Antibody variants against a pyridoxamine 5'-phosphate oxidase family protein

The target was a pyridoxamine 5'-phosphate oxidase family protein from Actinomycetes. The site comprised its N-terminal strand, the short helix that follows, and neighboring strand and loop residues. Everything said here about structures, binding and outcomes comes from computational prediction, not measurement.

Target sequence: MSIPVDPADLRQALADFDSGYLLTTSSPQVKVVTVDPVAGDDGTLRIAGPGRGTLRNLAENPTVTVVFPPRERHGYTLLVDGTATTDGEDVLVTATAAVLHRPAAHADGPLPPEGCGHDCAPIGG

Starting antibody Fv: VH: QVQLQQSGPRLVRPSQTLSLTCAISGDSVSSRGVGWSWIRQSPSRGLEWLGRTLYKNTWYNDYAVSVKSRITVNPDTSRNQFTLQLNSVTPEDTALYYCARDTTILVELRFDYWGQGTLVTVSS VL: QSALTQPASVSGSPGQSITISCTGTSSDVEDLAAVSWYQQHPDKAPKVLLYDVSERPSGVSSRFSGSKSGNTASLTISGLQAEDQADYHCSSLAGIYKVVFGGGTKLTVL

This is the structural model for those sequences.
């Protein structure tokens, strides 16, 4: 299940998430780093100092994805696709598309307070 | 008990601005993650969501595409109310206007408290 | 041209079950990610009956149930009663922060 998020709405959407993961590529491996982006009003995410490996990847391939996991298990993941530029040690991502995504198996929402979701059977005696 | 009390004029001339107020008791317009919406109803269009103001870490506004160029929804924390301003009205804006509390959490869409409604006629 | 299509009217007799449909007609609402239903008696504001497809708020009778299949959501009223005569509106999201309503369905109890 996917719900589109206009890049202009990213600042509001990010208010419902914590840290994310910045994915950058330079063959052969995807590089993933934990980030705390700051959203502008214009579909941009500013990422402070994600590290030299990330910056090297961006020099070769500016295409990125930023992934924000749900705060609660079985909630929605926010996926942001875009292109990145560098500003010193910092990265500016310009979002081109964003979605909230949840697999159909997770469609019944966040887990109950005691840890069992829609995939669980009652533990009976 | 949450209650929403509407006020505003019932007759507005074409090209003027329609302004309505919704006073809140039993909750705060700045309650975190709670939205405050305007919805109108007419025989030809049924219910039509117009827009919302919502506080999370700052104030956010969302507006229906059909009215986005003409609408403003503003909170007033000192009076615990929120307002609708709809500019450049035409007779097509004649409708029964409601305010409503919007407890939508991401995708759990829910308008759980509604004002009494204000019938606004746009006529010369 | 609402993005959500409902029948204009339905009717039923006391004791019967009836179903009101709400169908997404655009890509923005085709998954019906968030569905709520509202009952509206004459001269009254709408009242939420169901949210999140099938969840009933406290105080709403279990005679009202909801379901979804594909791009169509359904409200079922079992054991139809005279006081169920009202207008019924579905609502869903069009993107995350925008809301749409169906055109409404007038239920007549004969």
């Amino acid at each position: 299940m996917s719900i589109p998020v206009d890049p202009a709405d990213l600042r509001q959407a990010l208010a419902d998430f914590d840290s994310g993961y910045l994915l950058t590529t330079s063959s052969p491996q995807v590089k993933v780093v934990t980030v705390d982006p700051v959203a502008g009003d214009d579909g941009t995410l500013r990422i402070a100092g994600p590290g030299r490996g990330t910056l090297r990847n961006l020099a070769e391939n500016p295409t990125v994805t930023v992934v924000f996991p749900p705060r609660e298990r079985h909630g929605y993941t926010l996926l942001v696709d875009g292109t990145a530029t560098t500003d010193g040690e910092d990265v500016l991502v310009t979002a081109t598309a964003a979605v909230l995504h949840r697999p159909a198996a997770h469609a019944d929402g966040p887990l109950p307070p005691e840890g069992c979701g829609h995939d669980c059977a009652p533990i009976g005696g | 008990q949450v209650q929403l009390q509407q006020s505003g004029p019932r007759l507005v001339r074409p090209s003027q601005t329609l302004s309505l107020t919704c006073a809140i008791s039993g909750d705060s317009v700045s309650s975190r993650g709670v939205g405050w919406s305007w919805i109108r109803q007419s025989p030809s269009r049924g219910l039509e969501w117009l827009g919302r103001t919502l506080y999370k870490n700052t104030w956010y506004n969302d507006y229906a595409v059909s009215v986005k160029s003409r609408i403003t929804v503003n909170p007033d924390t000192s009076r615990n109310q929120f307002t609708l301003q709809l500019n450049s009205v035409t007779p097509e804006d004649t409708a029964l206007y409601y305010c409503a509390r919007d407890t939508t959490i991401l995708v759990e869409l829910r308008f759980d408290y509604w004002g009494q409604g204000t019938l606004v006629t746009v006529s010369s | 041209q609402s993005a959500l299509t409902q029948p204009a009217s339905v009717s039923g007799s006391p004791g019967q079950s009836i179903t009101i449909s709400c169908t997404g007609t655009s890509s923005d609402v085709e998954d019906l990610a968030a569905v709520s239903w509202y009952q509206q008696h004459p001269d009254k504001a709408p009242k939420v009956l169901l949210y999140d497809v099938s969840e009933r708020p406290s105080g709403v009778s279990s005679r009202f149930s909801g379901s979804k299949s594909g791009n169509t959501a359904s409200l079922t009223i079992s054991g139809l009663q005279a006081e169920d005569q009202a207008d019924y509106h579905c609502s869903s999201l069009a993107g995350i922060y925008k809301v749409v309503f169906g055109g409404g369905t007038k239920l007549t109890v004969l």

Numbering is sequential along each chain. Antibody residues are marked heavy-chain or light-chain, and all others belong to the target. At the start, CDR-H2 and CDR-L3 met the polar stretch from Asp9 to Asp16, while hydrophobic side chains from CDR-H3, CDR-L1 and CDR-L3 covered Ile3, Tyr76 and Leu100. Each trial was made on the best design so far, called the template.

1. Heavy-chain Tyr60Ser with light-chain Tyr97Ile scored far below the template. Heavy-chain Tyr60, in CDR-H2, had rested against Arg11 and Gln12. Light-chain Tyr97, in CDR-L3, had lain against Asp9 and Gln12 and hydrogen-bonded to the Ala13 backbone. The variant could not be placed reliably on the target, perhaps because the helix lost both aromatic partners at once.

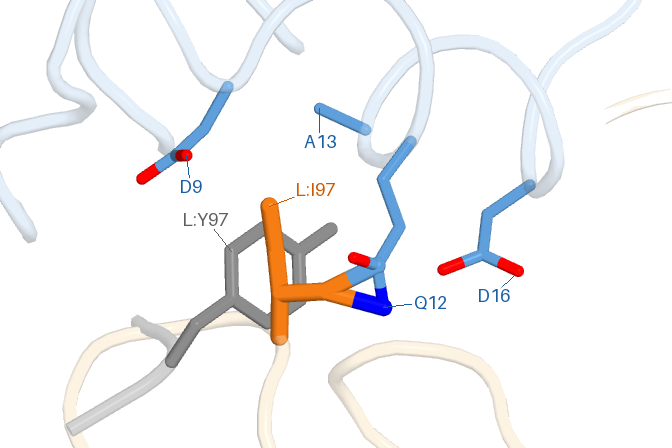
Light-chain Tyr97Ile, with the old side chain gray, the new one orange, and target Asp9, Gln12, Ala13 and Asp16 blue. Throughout, dashed lines are the polar contacts of just the one model drawn; some don't hold up in repeat predictions, and the text doesn't count them.

2. Heavy-chain Leu106Val with light-chain Ala33Val was predicted to be strongly deleterious. The CDR-H3 leucine had contacted Leu100, and the CDR-L1 alanine Ile3. Valine may have been too short in the first place or too bulky in the second, but there was no trustworthy model of the complex to check.

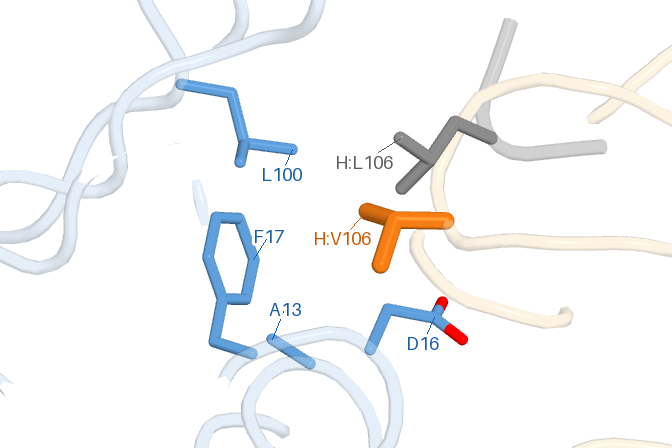
Heavy-chain Leu106Val with target Ala13, Asp16, Phe17 and Leu100.

3. With heavy-chain Thr58Glu and light-chain Ala34Leu, the modelled interaction got stronger. Neither original residue had made a steady contact. Now the CDR-H2 glutamate formed a salt bridge with Arg11, and the CDR-L1 leucine reached Ile3. As the antibody shifted, heavy-chain Lys56 settled against Gln12, and Ile3 traded heavy-chain Val107 for light-chain Ile96. Both longer side chains found chemically suitable partners, so either could explain the gain. This variant became the template.

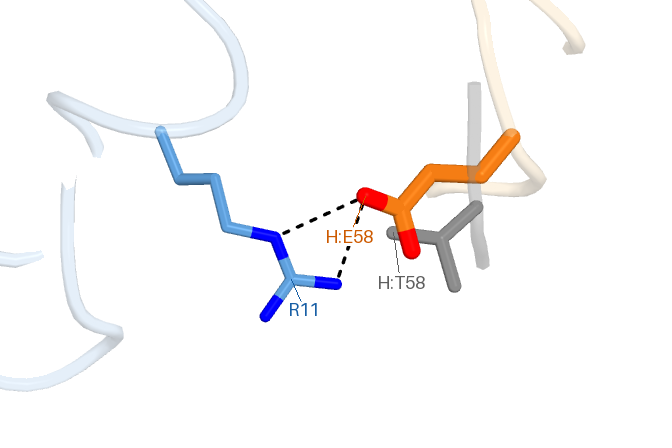
Heavy-chain Thr58Glu with target Arg11.

4. Light-chain Ala33Ile/Tyr97His was computed to be highly unfavorable. The isoleucine contacted Met1, Ile3 and Tyr76, where alanine had only grazed the first two. The histidine kept Gln12 and hydrogen-bonded to Asp16, but gave up Asp9 and the Ala13 backbone. New salt bridges formed in the shifted complex, while heavy-chain Lys56 lost its hold on Gln12 and its close fit with Asp16. The added contacts apparently did not replace the original grip on the helix.

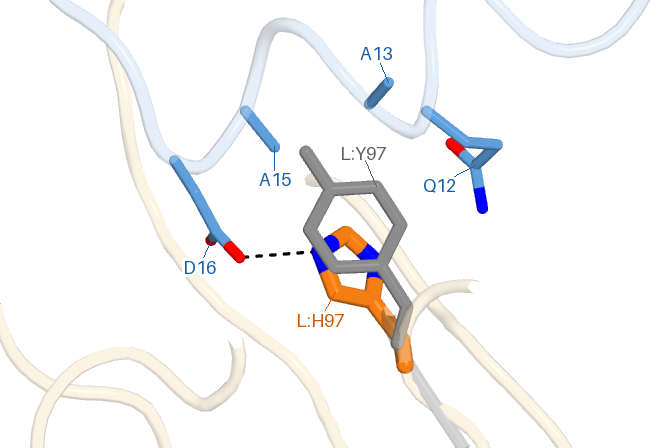
Light-chain Tyr97His with target Gln12, Ala13, Ala15 and Asp16, the old antibody superimposed on the new pose.

5. Light-chain Asp52Pro/Tyr97Asn scored below the template. The CDR-L2 position had no steady contact as either aspartate or proline. The asparagine only brushed Asp9 and Gln12 and lacked the hydrogen bond to Ala13, suggesting that a small polar group could not stand in for tyrosine. An effect of proline on its own loop also remained possible.

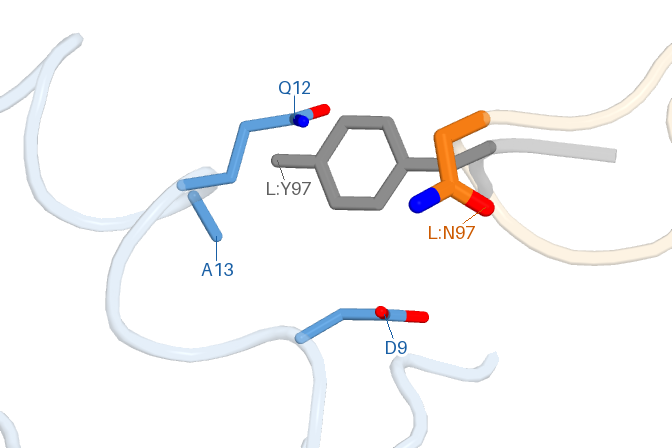
Light-chain Tyr97Asn with target Asp9, Gln12 and Ala13.

6. Heavy-chain Arg32Glu with light-chain Tyr97Ser was predicted to be very harmful. The CDR-H1 arginine had sat near Arg71, so reversing its charge might have relieved a repulsion. Serine, however, offered neither the ring nor the reach that tyrosine had used along the helix. No dependable complex emerged, and the two effects could not be separated.

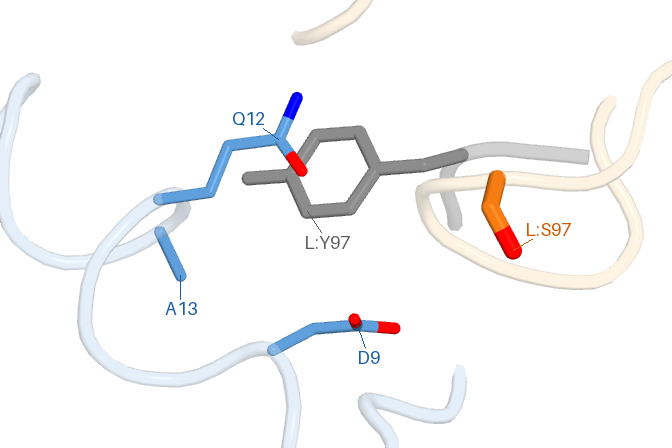
Light-chain Tyr97Ser with target Asp9, Gln12 and Ala13.

7. Light-chain Arg56Met/Ser58His was predicted to be neutral. Although the antibody shifted, neither CDR-L2 position engaged the target consistently before or after, which probably explained the indifference. The mutations were not carried forward.

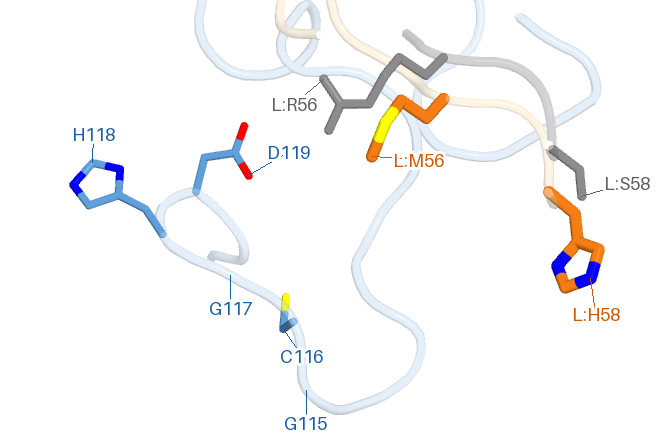
Light-chain Arg56Met/Ser58His with the target segment from Gly115 to Asp119.

8. Heavy-chain Leu109Tyr with light-chain Ile96Ser weakened the modelled interaction. The CDR-L3 isoleucine had nestled among Ile3, Val5 and Leu100, whereas serine merely skimmed Asp9, and the antibody sat differently on the target. Losing those contacts without a firm replacement was a plausible cause. The CDR-H3 position made no steady contact in either form, though it could have acted indirectly.

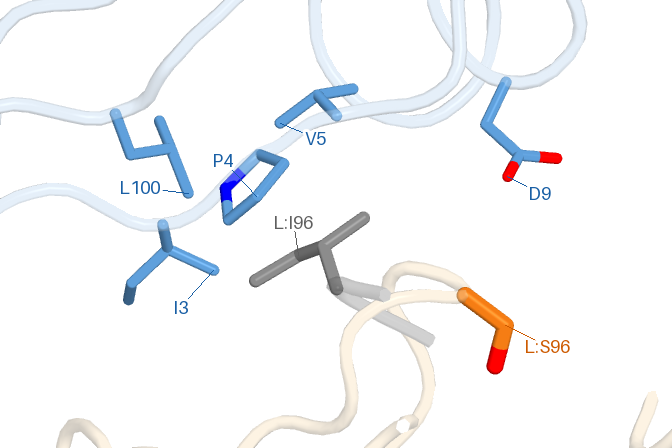
Light-chain Ile96Ser with target Ile3, Val5, Asp9 and Leu100.

9. Heavy-chain Tyr60Ile/Leu106Val scored far below the template. The tyrosine had lain against Arg11 and Gln12, and the leucine against Asp16 and Leu100. Both replacements were shorter and branched close to the backbone, so they may have fallen short of these partners. The predicted arrangement was too uncertain to tell.

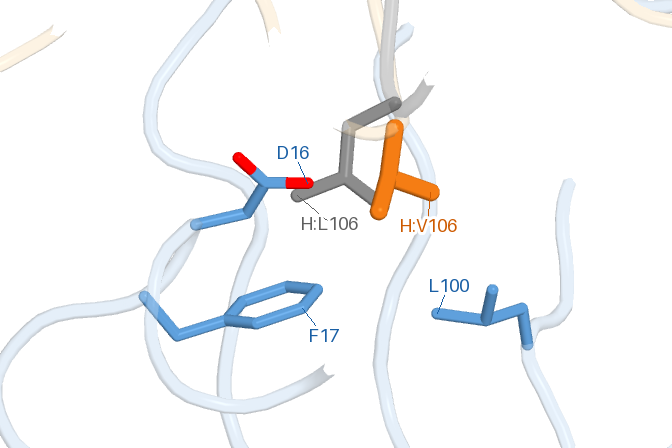
Heavy-chain Leu106Val with target Asp16, Phe17 and Leu100.

10. Heavy-chain Tyr60Gln with light-chain Tyr97Val was computed to be strongly unfavorable. As in trial 1, both rings flanking Gln12 were gone and no convincing binding mode was found. Glutamine retained polarity and valine some hydrophobic surface, but neither had a broad flat face, and valine's side chain could not hydrogen-bond to Ala13.

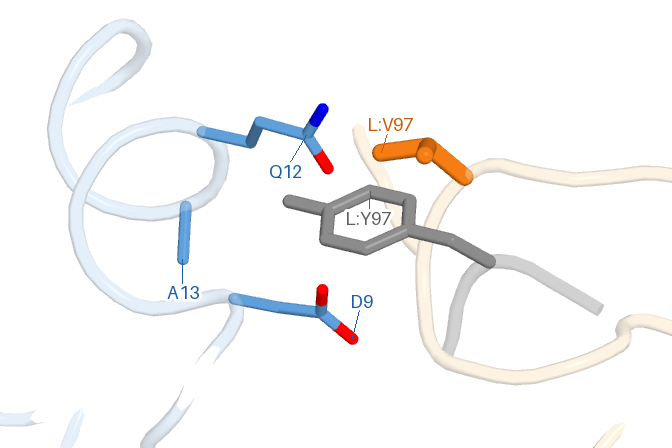
Light-chain Tyr97Val with target Asp9, Gln12 and Ala13.

11. Heavy-chain Leu54Glu with light-chain Ile96Thr scored above the template. Threonine gave up Ile3 and Leu100 but kept Val5, contacted Asp9 and hydrogen-bonded to the Asp6 backbone. Its hydroxyl, together with the methyl group that serine lacks, seemed to suit this partly polar spot. The CDR-H2 position only grazed Gln12 before and after, though its new charge may have contributed. Heavy-chain Lys56 eased off Gln12 while keeping its backbone hydrogen bond, and heavy-chain Leu106 left Asp16. Both mutations entered the template.

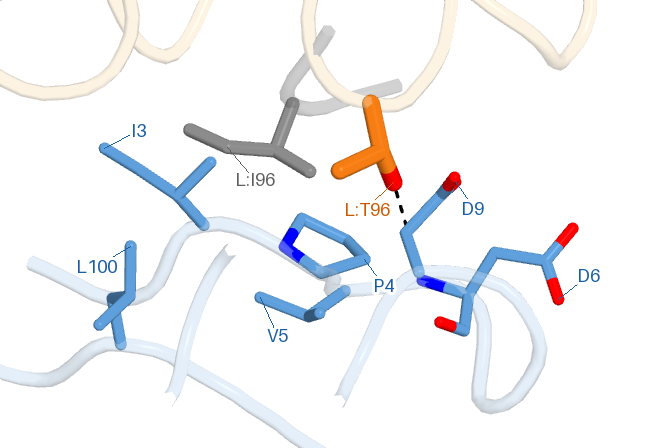
Light-chain Ile96Thr with target Ile3, Val5, Asp6, Asp9 and Leu100.

12. With heavy-chain Lys56Met and light-chain Leu34Ile, the modelled interaction got much weaker. The CDR-H2 lysine had lain across Ala15 and Asp16, forming a salt bridge with Asp16 and a hydrogen bond to the Gln12 backbone. Methionine has a similar shape but no amino group for either bond. The leucine had covered Met1 and Ile3, so altered branching there may also have hurt. The variant's placement was unresolved.

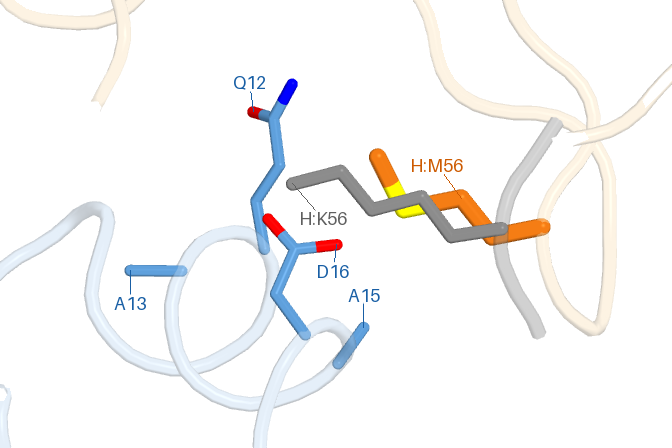
Heavy-chain Lys56Met with target Gln12, Ala13, Ala15 and Asp16, the variant superimposed on the template's pose.

13. Light-chain Thr96His/Tyr97Trp was predicted to be severely deleterious. The histidine contacted Val5 and Leu100 and made a main-chain hydrogen bond with Pro4, but lost Asp6 and Asp9. The tryptophan made no lasting contact at all, suggesting that an aromatic ring alone was not enough. New contacts elsewhere with Tyr76 and Arg102 did not rescue the shifted complex.

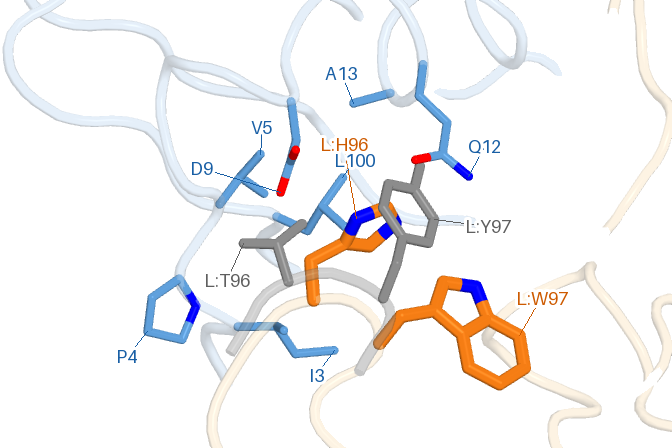
Light-chain Thr96His/Tyr97Trp with target Pro4, Val5, Asp9, Gln12, Ala13 and Leu100.

14. Heavy-chain Val34Tyr/Val107Ser scored about level with the template. The CDR-H1 position had no steady contact either way, and in CDR-H3 serine leaned on Tyr76 as valine had. That contact apparently did not require a hydrophobic side chain. The template stayed unchanged.

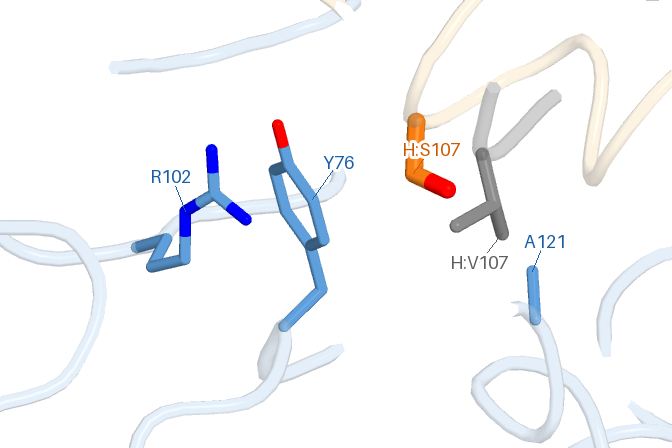
Heavy-chain Val107Ser with target Tyr76, Arg102 and Ala121.

15. Heavy-chain Asp27Phe/Val107Lys was predicted to be beneficial. The CDR-H1 position engaged the target in neither form, and the lysine exchanged valine's contact with Tyr76 for a glancing approach to Glu72. These direct contacts explained little. The gain may have come from the accompanying shift, which brought heavy-chain Ile105 onto Leu100 and heavy-chain Leu106 back to Asp16, although it also put heavy-chain Glu54 near the like charge of Asp16. The pair was carried forward.

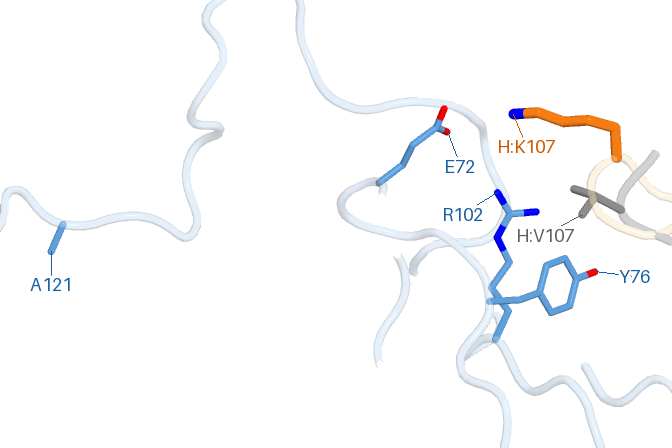
Heavy-chain Val107Lys with target Glu72, Tyr76, Arg102 and Ala121.

16. Heavy-chain Tyr60Asn with light-chain Tyr97Glu was computed to be very unfavorable. In this template the heavy-chain tyrosine had rested on Gln12 and Ala15, and the light-chain tyrosine had still held Asp9, Gln12 and the Ala13 backbone. Besides the loss of both rings, an acid near Asp9 may have been repelled, but the complex could not be modelled with any certainty.

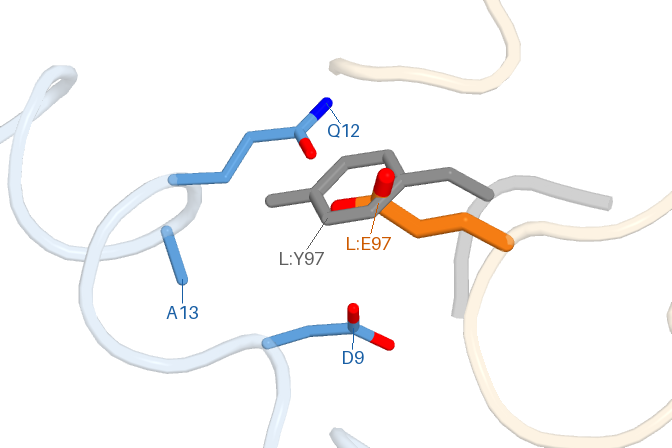
Light-chain Tyr97Glu with target Asp9, Gln12 and Ala13, the variant superimposed on the template's pose.

The best design overall was the variant from trial 15, carrying heavy-chain Asp27Phe/Leu54Glu/Thr58Glu/Val107Lys and light-chain Ala34Leu/Ile96Thr. It scored far above the start, and its interface was predicted with confidence.

Final sequence: VH: QVQLQQSGPRLVRPSQTLSLTCAISGFSVSSRGVGWSWIRQSPSRGLEWLGRTEYKNEWYNDYAVSVKSRITVNPDTSRNQFTLQLNSVTPEDTALYYCARDTTILKELRFDYWGQGTLVTVSS VL: QSALTQPASVSGSPGQSITISCTGTSSDVEDLALVSWYQQHPDKAPKVLLYDVSERPSGVSSRFSGSKSGNTASLTISGLQAEDQADYHCSSLAGTYKVVFGGGTKLTVL

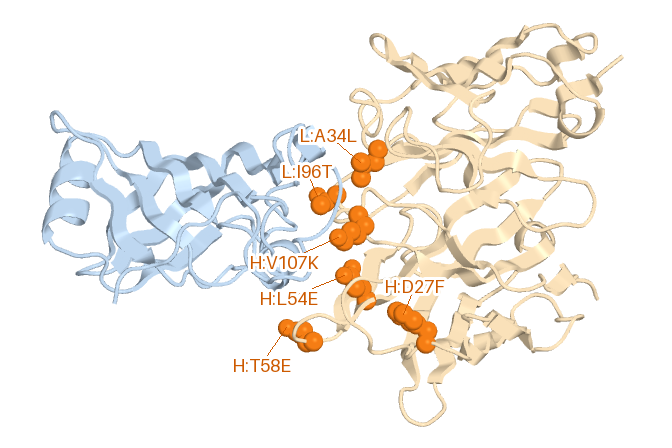
The whole final complex, with the target pale blue, the antibody pale orange, and side chains that differ from the start as orange spheres.

Because mutations always came in pairs, the preferences at single positions remain inferences. Along the target's helix, the predictions favored tyrosines at heavy-chain 60 and light-chain 97, both against Gln12 and the latter bonded to the Ala13 backbone. They also favored complementary charges, with heavy-chain Lys56 facing Asp16 and heavy-chain Glu58 facing Arg11.

Beside the helix, they favored leucine at light-chain 34 for Ile3, leucine at heavy-chain 106 for Leu100, and threonine at light-chain 96, which in the final model touched Val5 and hydrogen-bonded to Asp9 and the Asp6 backbone. Heavy-chain Asp62 bonded to Gln12, and heavy-chain Glu108 to Tyr76 and Arg102, but neither was varied. Heavy-chain 107 accepted valine, serine or lysine.

The predictions argued against replacing either helix-facing tyrosine, removing the charge of heavy-chain Lys56, or shortening heavy-chain Leu106. Variants with a larger residue at light-chain 33, or with serine or histidine at light-chain 96, also scored lower. Extra contacts elsewhere were not predicted to make up for a disturbed grip on the helix.